# Remodelling a Three-Helix Minibinder Against an Rrf2 Family Regulator

The target is an Rrf2 family transcriptional regulator from the PVC group.

Target sequence: MPGLLNVPESMSIAIHTCLWLADTGDCPFRPSPGIAKNLGFSYNHFAKVVQRLVHAGLLETERGPKGGIRLARDPKSITLLDVYNAAGGEPLRPHRCLLDPKICAGRTCAFGRLIESENDRLHKTMKHTTLAGLARTFDRSKLETA

Starting binder sequence: DDDDDDDDDARRRRSRALMRRLQPFIDYINFFLLLLAMAGNEDFAMRELNRLERNVLRALRANGYEHLIPEVRAVFRRRRRRLRAAAAARSN

Backbone model:
Amino acid sequence: MPGLLNVPESMSIAIHTCLWLADTGDCPFRPSPGIAKNLGFSYNHFAKVVQRLVHAGLLETERGPKGGIRLARDPKSITLLDVYNAAGGEPLRPHRCLLDPKICAGRTCAFGRLIESENDRLHKTMKHTTLAGLARTFDRSKLETA
Amino acid sequence: DDDDDDDDDARRRRSRALMRRLQPFIDYINFFLLLLAMAGNEDFAMRELNRLERNVLRALRANGYEHLIPEVRAVFRRRRRRLRAAAAARSN
Repeated sequence: MPGLLNVPESMSIAIHTCLWLADTGDCPFRPSPGIAKNLGFSYNHFAKVVQRLVHAGLLETERGPKGGIRLARDPKSITLLDVYNAAGGEPLRPHRCLLDPKICAGRTCAFGRLIESENDRLHKTMKHTTLAGLARTFDRSKLETA
Repeated sequence: DDDDDDDDDARRRRSRALMRRLQPFIDYINFFLLLLAMAGNEDFAMRELNRLERNVLRALRANGYEHLIPEVRAVFRRRRRRLRAAAAARSN
């Protein structure tokens, strides 16, 4: 069975990179290969995710020997939802039922209501969780895939 | 009047399809709860996990899937163990 039971790697890359940069303060550009190596990600996938985060205005880059990446905004102003959306995550709350329509009795069944309610709660949690709040207690060595 | 084998087969197919779609949904939510626990919000993460379990079990009962309850409880027991293990590693 494919690994659809896990959070996509692009989301893991986005969250860990942003938390890593938030934990190091507001200062210098960090070399991209070093970040990817320290977090254990393939550089090619990491670079794609970084480009998405730059496009969304969450990271900025600088070329040259002292360049790299850094947060483009104050960690107090960046939410987990911002990072999720920028990384290209599929909406947790599609308007369609997560179950096959031929099997599901529609959105009024108990599972339809459950899925909608839990997606709304997750969305709200991500919207109100900032990188600064997470970074104060973040221990990168304890973040492992589920 | 509707007690033939076709109804039972349809029920089994619906049960399997439900578990296939429900499991990734649970796993996805558990990722964010685990992240919060590693960031020091273990009590909140545990409360949310227990609340989710109650709601899933209620939905299973309401839709005639009581036979899936033991498997779903086992899923949540494993997630609680992982959450506690992550919190314990943090305190060391």

Every structure and every binding outcome described here is a computed prediction; nothing has been measured.

## The first helix and the binder's tail

Round 1 combines L18Q + F31H + A89F + R90P. In helix 1 of the binder, Leu18 touches the target's Leu99 and Phe111, and Phe31 sits against its Val7 and Ile15. Ala89 and Arg90, near the end of helix 3, make only marginal contact. After these four replacements, the predicted affinity for the target is about the same, and the starting design remains the best. Gln18 keeps only Leu99, His31 moves to Pro8 and Met11, Phe89 gains Lys142, and Pro90 touches nothing steadily. New contacts probably offset lost ones.

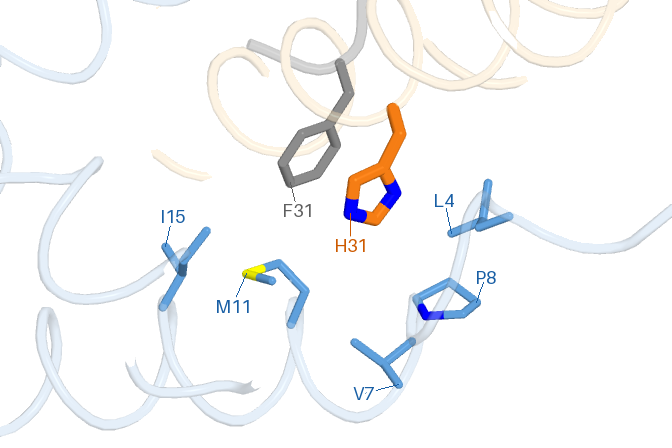
Close-up of F31H, with the old side chain in gray, the new one in orange and target residues, including Val7, Pro8, Met11 and Ile15, in blue. In every panel, a dashed line is a polar contact in that particular model; the text counts only contacts that most of the models share.

Round 2 pairs L36F + R82D. Leu36, late in helix 1, just grazes the target's Leu134, while Arg82 in helix 3 has no steady contact. Scored as a pair, L36F + R82D gives a predicted verdict of gain, and both are carried forward. Phe36 now lies against the target's Thr125 and Thr129; Asp82 still touches nothing steadily. The larger aromatic ring probably helps by covering more surface, but the share owed to R82D is unknown.

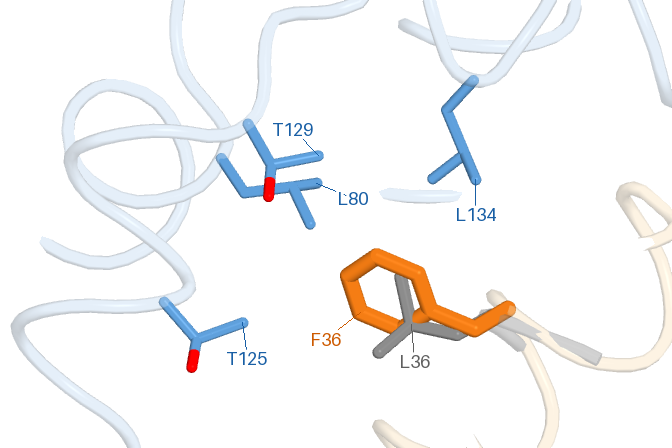
Close-up of L36F, with the target's Leu80, Thr125, Thr129 and Leu134.

Round 3 tries Y28D + A59L + R90A + N92Q. Tyr28, midway along helix 1, hydrogen-bonds to the target's Tyr84 and rests on Leu92 and Leu122. Ala59 in helix 2 touches Ala110 and Phe111, the side chain of Arg90 bonds to the backbone of Thr137, and Asn92, the last residue, is free. With all four in place, the target is predicted to be engaged about as well as by the best design so far, which stays unchanged. The pose shifts: Asp28 and Gln92 have no steady contact, Ala90 has little, and Leu59 adds Leu114. That extra nonpolar contact may compensate for losing the tyrosine's.

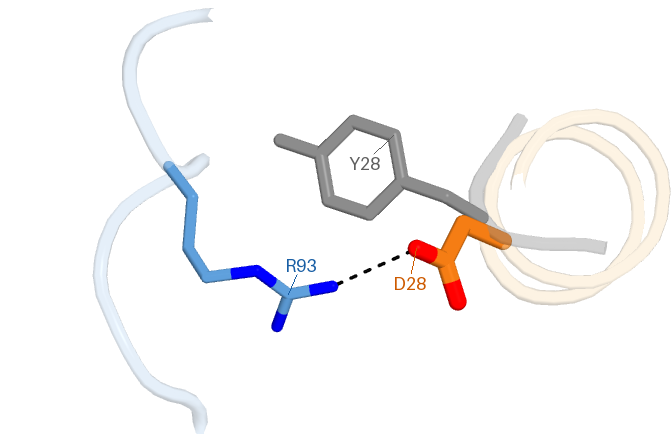
Close-up of Y28D, with the old binder laid onto the new pose and the target's Arg93 drawn.

Round 4 makes one replacement, F25N. Phe25, in the first half of helix 1, lies against the target's Leu114, Ile115 and Glu118. For the binder carrying F25N, association with the target is predicted to be disfavored relative to the best design so far, so Phe25 stays. Asn25 keeps only Ile115, and the pose shifts. The likely reason is that asparagine is smaller and more polar, and gives up nonpolar contact.

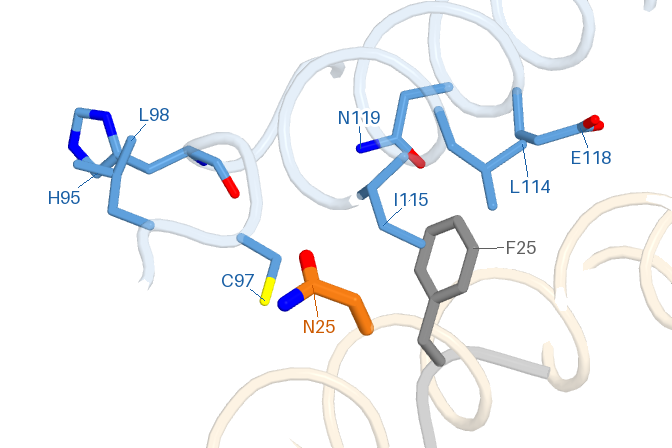
Close-up of F25N, with the target's Leu114, Ile115, Glu118 and neighboring residues.

## The charged face of helix 2

Round 5 tests E48P. Glu48, within helix 2, forms a salt bridge with the target's Arg121. The predicted outcome of E48P for engagement of the target is a large loss, and the replacement is dropped. The model settles on no reliable placement, so the new contacts cannot be read. Proline commonly disrupts helices and carries no charge to answer Arg121, and either could contribute.

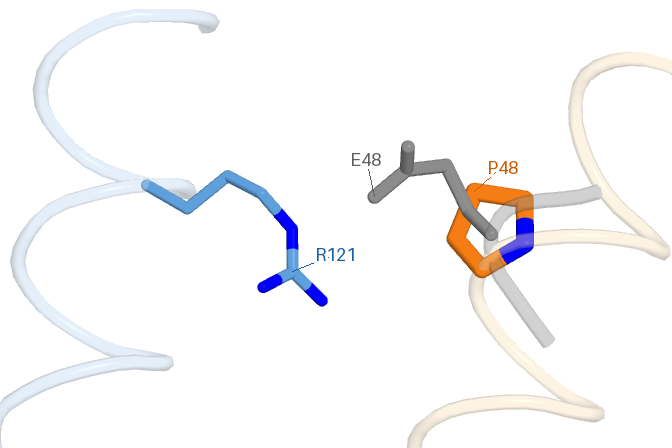
Close-up of E48P, with the target's Arg121.

Round 6 joins L18E + R51K. Leu18 touches the target's Leu98, Leu99 and Phe111. Arg51 in helix 2 forms a salt bridge with Glu118 and also lies along Arg121, despite the like charge. If L18E + R51K is engineered into this binder, the target is predicted to find it a much looser partner; neither is kept. Glu18 scarcely meets Leu99, and Lys51 loses the salt bridge, keeping only a faint contact with Arg121. A negative charge among nonpolar residues is a plausible cause at position 18, but the two effects cannot be separated.

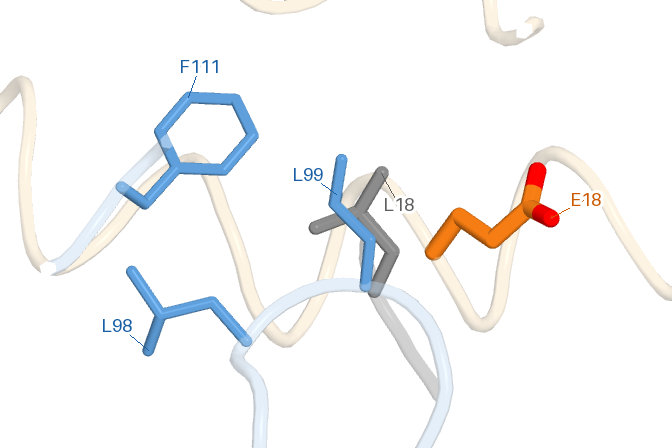
Close-up of L18E, with the target's Leu98, Leu99 and Phe111.

## Both faces of the helical pair

Round 7 brings together I29V + F31L + F44Q + R90L. In helix 1, Ile29 brushes the target's Glu118 and Leu122, and Phe31 rests on Val7 and Ile15. Phe44, at the start of helix 2, grazes Thr125, and Arg90's side chain bonds to the backbone of Thr137. After these four replacements, the predicted affinity is far lower, and the best design so far stands. No trustworthy pose emerges, so the contacts cannot show which replacement is responsible.

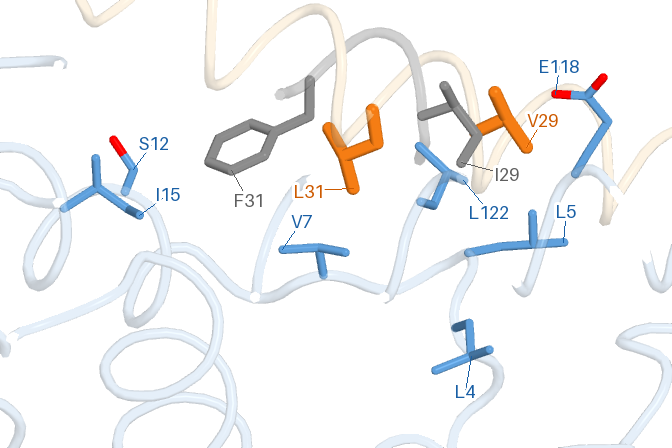
Close-up of F31L and I29V, with the target's Val7, Ile15, Glu118, Leu122 and nearby residues.

Round 8 combines L18V + F25N + N55R + A86I. Leu18 and Phe25 have the contacts already described; Asn55 in helix 2 hydrogen-bonds to the target's Glu118, and Ala86 in helix 3 touches nothing steadily. Scored together, the four give a predicted verdict of gain, and all are carried forward. Val18 keeps Leu99, Asn25 touches Leu98 and Ile115, and Ile86 reaches Val7. Arg55 meets Leu114, hydrogen-bonds to Ser117 and forms a salt bridge with Glu118. The pose also shifts, and Tyr28's side chain now bonds to the backbone of Arg93 instead of to Tyr84. The new opposite-charge pair probably helps, though no single replacement can be credited, and F25N alone lowered the prediction in an earlier background.

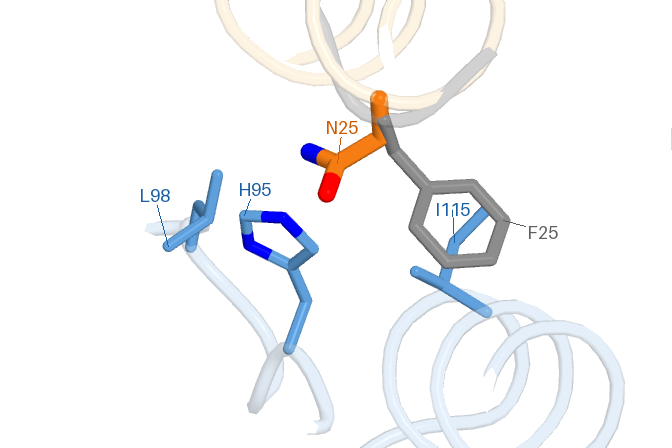
Close-up of F25N, with the old binder laid onto the new pose and the target's His95, Leu98 and Ile115 drawn.

## The turn and the opening of helix 1

Round 9 makes N41D. Asn41, in the loop between helices 1 and 2, barely reaches the target's Leu134. With N41D in place, the target is predicted to be engaged far worse than by the best design so far, so Asn41 remains. Asp41 has no steady contact, and Tyr28 exchanges Asn119 for a side-chain bond to the backbone of Pro91. These modest changes do not explain so large a loss.

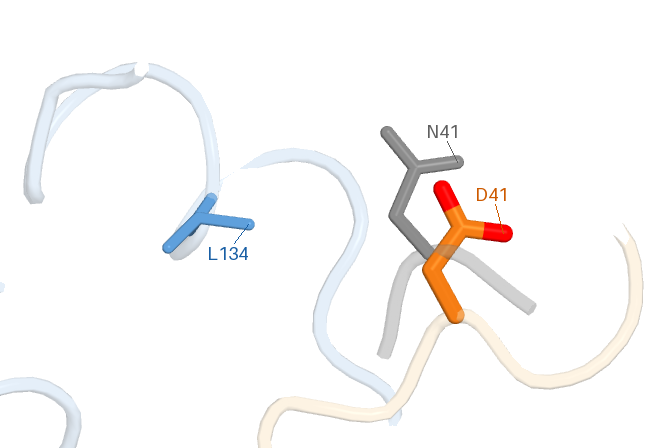
Close-up of N41D, with the target's Leu134.

Round 10 makes A17I. Ala17, early in helix 1, lightly touches the target's Ile103. For the binder carrying A17I, association with the target is predicted to be on par with the best design so far, and Ala17 is retained. Ile17 meets Ile103 more firmly, and Ile29 gains Leu122. Why this extra nonpolar contact brings no benefit is not evident.

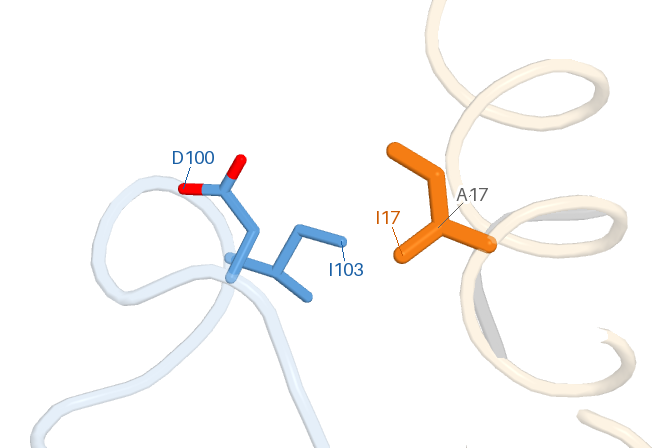
Close-up of A17I, with the target's Asp100 and Ile103.

Round 11 makes R21F, one turn further along the same helix. Arg21 lies against the target's Leu98 and Leu99. The predicted outcome of R21F for engagement of the target is an improvement, and Phe21 is carried forward. It touches Cys97, Leu99, Ile103, Phe111, Gly112 and Ile115. A nonpolar aromatic side chain likely suits this mostly nonpolar patch better than a charged one.

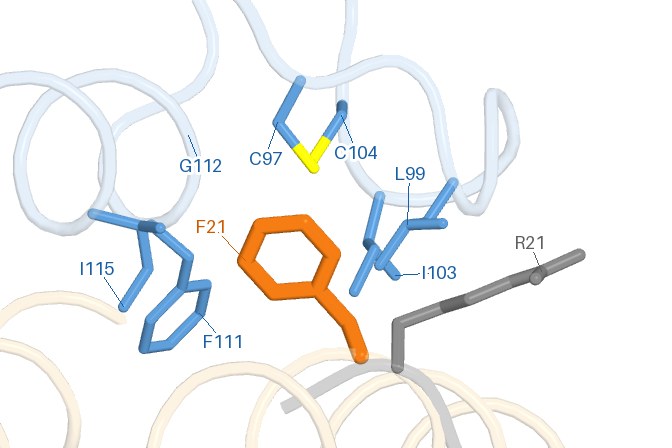
Close-up of R21F, with the target's Cys97, Leu99, Ile103, Phe111, Gly112, Ile115 and neighboring Cys104.

## The middle of helix 1

Round 12 makes I29L. Ile29 now rests on the target's Leu122. If I29L is engineered into this binder, the target is predicted to find it a looser partner, so Ile29 stays. Leu29 turns to Glu118 and Asn119 instead. The likely cost is a nonpolar side chain trading a nonpolar neighbor for charged and polar ones.

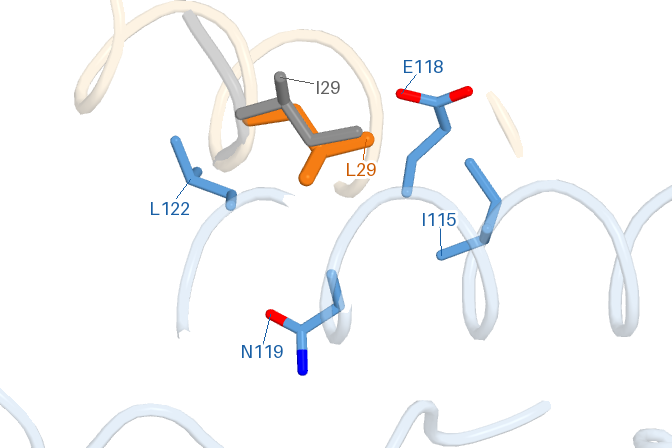
Close-up of I29L, with the target's Ile115, Glu118, Asn119 and Leu122.

Round 13 makes F32L. Phe32 sits among the target's Tyr84, Leu92, Leu122 and Met126. After F32L, the predicted affinity for the target is lower, and the phenylalanine is kept. Leu32 retains Leu122 and Met126 but loses Tyr84 and Leu92, probably because it is smaller and lacks the aromatic ring.

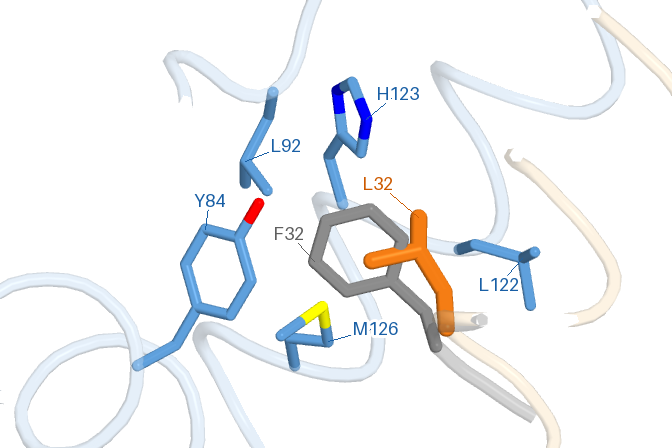
Close-up of F32L, with the target's Tyr84, Leu92, Leu122, His123 and Met126.

Round 14 returns to that position with F32H + N63Q. Phe32 has the same four neighbors, and Asn63, late in helix 2, touches the target's Phe111. Scored together, F32H + N63Q gives a predicted verdict of loss, and neither is adopted. His32 gains a hydrogen bond to Tyr84 but loses Met126, while Gln63 adds Ala110. Histidine's greater polarity may suit this largely nonpolar site poorly, though N63Q could contribute.

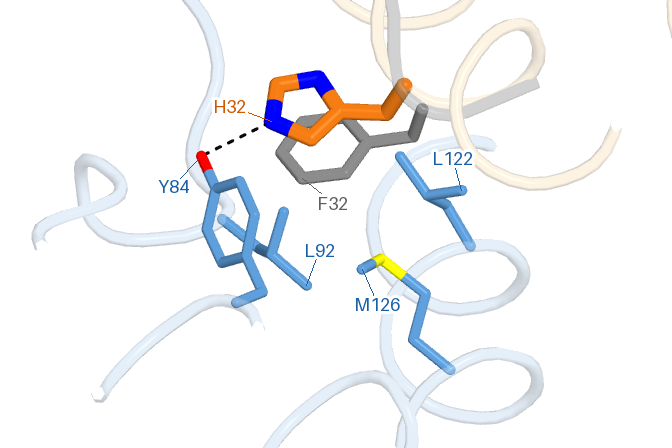
Close-up of F32H, with the target's Tyr84, Leu92, Leu122 and Met126.

## Around the target's Glu118

Round 15 makes R55K. Arg55 rests on the target's Leu114 and Glu118, hydrogen-bonds to Ser117 and forms a salt bridge with Glu118. With R55K in place, the target is predicted to be engaged about as well as by the best design so far, which keeps its arginine. Lys55 preserves the salt bridge and Leu114 but loses the bond to Ser117. The retained positive charge probably matters more than that bond.

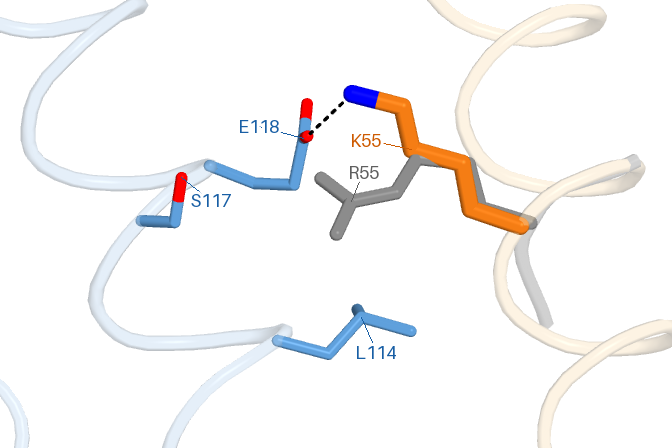
Close-up of R55K, with the target's Leu114, Ser117 and Glu118.

Round 16 combines N25Y + Y28H + L52S + R55L. Asn25 touches the target's Ile115. Tyr28's side chain bonds to the backbone of Arg93 and to His123, and also lies against Asn119. Leu52 in helix 2 touches Glu118, and Arg55 keeps its salt bridge there. For the binder carrying all four, association with the target is predicted to be strongly disfavored relative to the best design so far, and none is kept. No dependable pose results. Losing Arg55's positive charge may contribute, but the replacements cannot be separated.

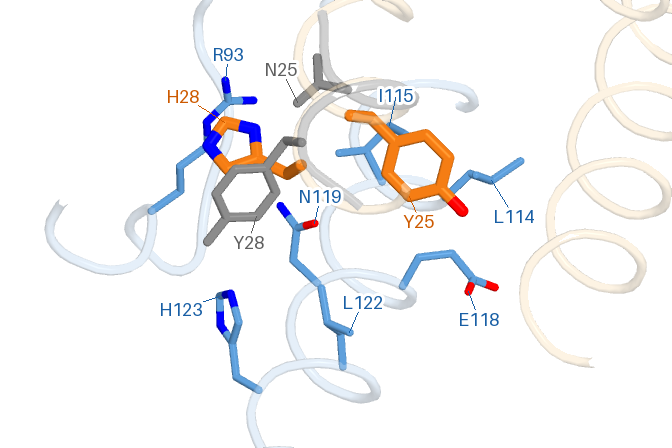
Close-up of Y28H and N25Y, with the variant laid onto the earlier design's pose and the target's Arg93, Ile115, Asn119, His123 and nearby residues drawn.

## The end of helix 1 and the tail

Round 17 pairs L34S + R90A. Leu34, late in helix 1, touches the target's Val7; Arg90 lies along Lys142 despite their like charges. The predicted outcome of L34S + R90A for engagement of the target is essentially no change, and the original pair stays. Ser34 and Ala90 make only faint contact. Removing the like-charge pairing may offset the lost nonpolar contact.

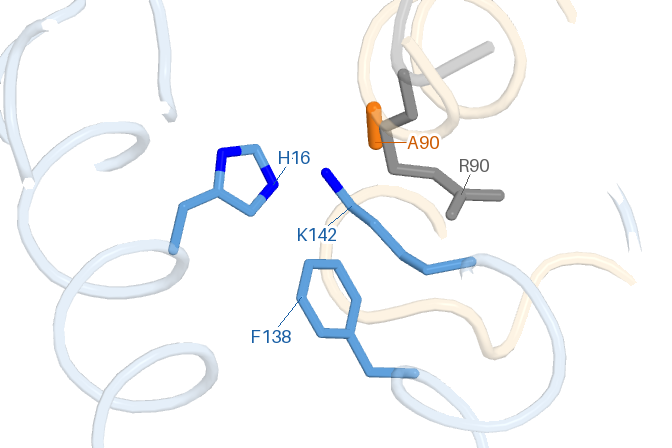
Close-up of R90A, with the target's His16, Phe138 and Lys142.

Round 18 joins G40V + R51Y. Gly40, in the loop, brushes the target's Thr137 and Phe138; Arg51 forms its salt bridge with Glu118 and lies along Arg121. If G40V + R51Y is engineered into this binder, the target is predicted to find it a much looser partner, and both are rejected. Val40 meets Leu134, while Tyr51 still touches Glu118 and Arg121 but cannot form the salt bridge. That missing charge is a plausible cause, though G40V may share the blame.

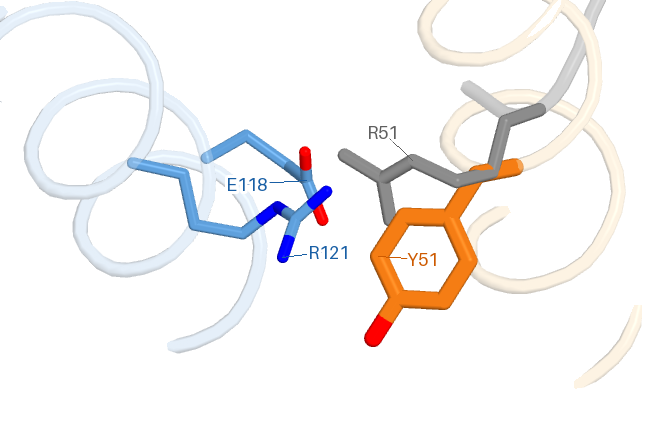
Close-up of R51Y, with the target's Glu118 and Arg121.

Round 19 makes A39V. Ala39, at the end of helix 1, touches the target's Leu134. After A39V, the predicted affinity for the target is lower, and Ala39 is retained. Val39 meets Leu19 instead, and Phe36 loses Thr129. The bulkier side chain probably disturbs the fit here.

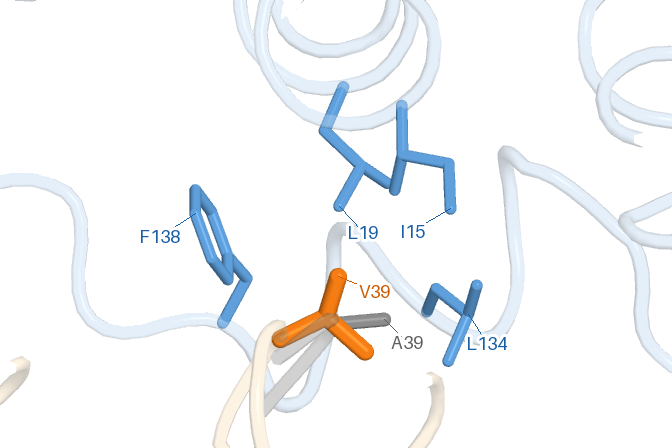
Close-up of A39V, with the target's Ile15, Leu19, Leu134 and Phe138.

The best design overall is therefore the one completed by R21F, which also carries L18V, F25N, L36F, N55R, R82D and A86I. It is predicted to bind far better than the starting design.

Final binder sequence: DDDDDDDDDARRRRSRAVMRFLQPNIDYINFFLLLFAMAGNEDFAMRELNRLERRVLRALRANGYEHLIPEVRAVFRRRRRDLRAIAAARSN

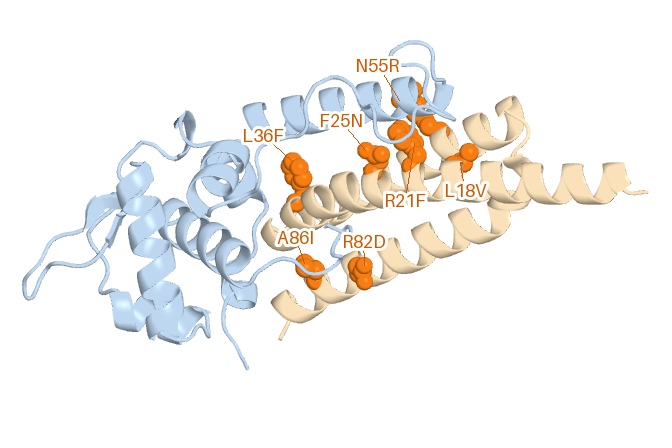
The whole final complex, with the target in pale blue, the binder in pale orange and the side chains that differ from the start as orange spheres.

## What this target wants from a binder

The predictions favor a helix 1 that presents nonpolar side chains, with aromatic ones at key points. Phe21 has the clearest support, having been tested alone. Phe32 is favored over leucine, and probably over histidine. Phe36 looks useful but arrived with R82D. Ile29 is favored over leucine, and Ala39 over the larger valine. Position 18 appears to accept valine, whereas glutamate is best avoided, with the caution that it was tried alongside R51K. Position 25 depends on context: asparagine lowers the prediction on its own, yet belongs to the best design.

Helix 2 needs charges that answer the target's. A positive side chain at 55, arginine or lysine, suits Glu118. Arg51 is worth keeping, since both groups that replaced it fare far worse, though never in isolation. Glu48 faces Arg121, and proline there is strongly disfavored.

In the loop, Asn41 is best left alone, even though its contacts do not show why. Position 17 gains nothing from greater bulk, and alanine at 90 appears tolerated in the combinations tried.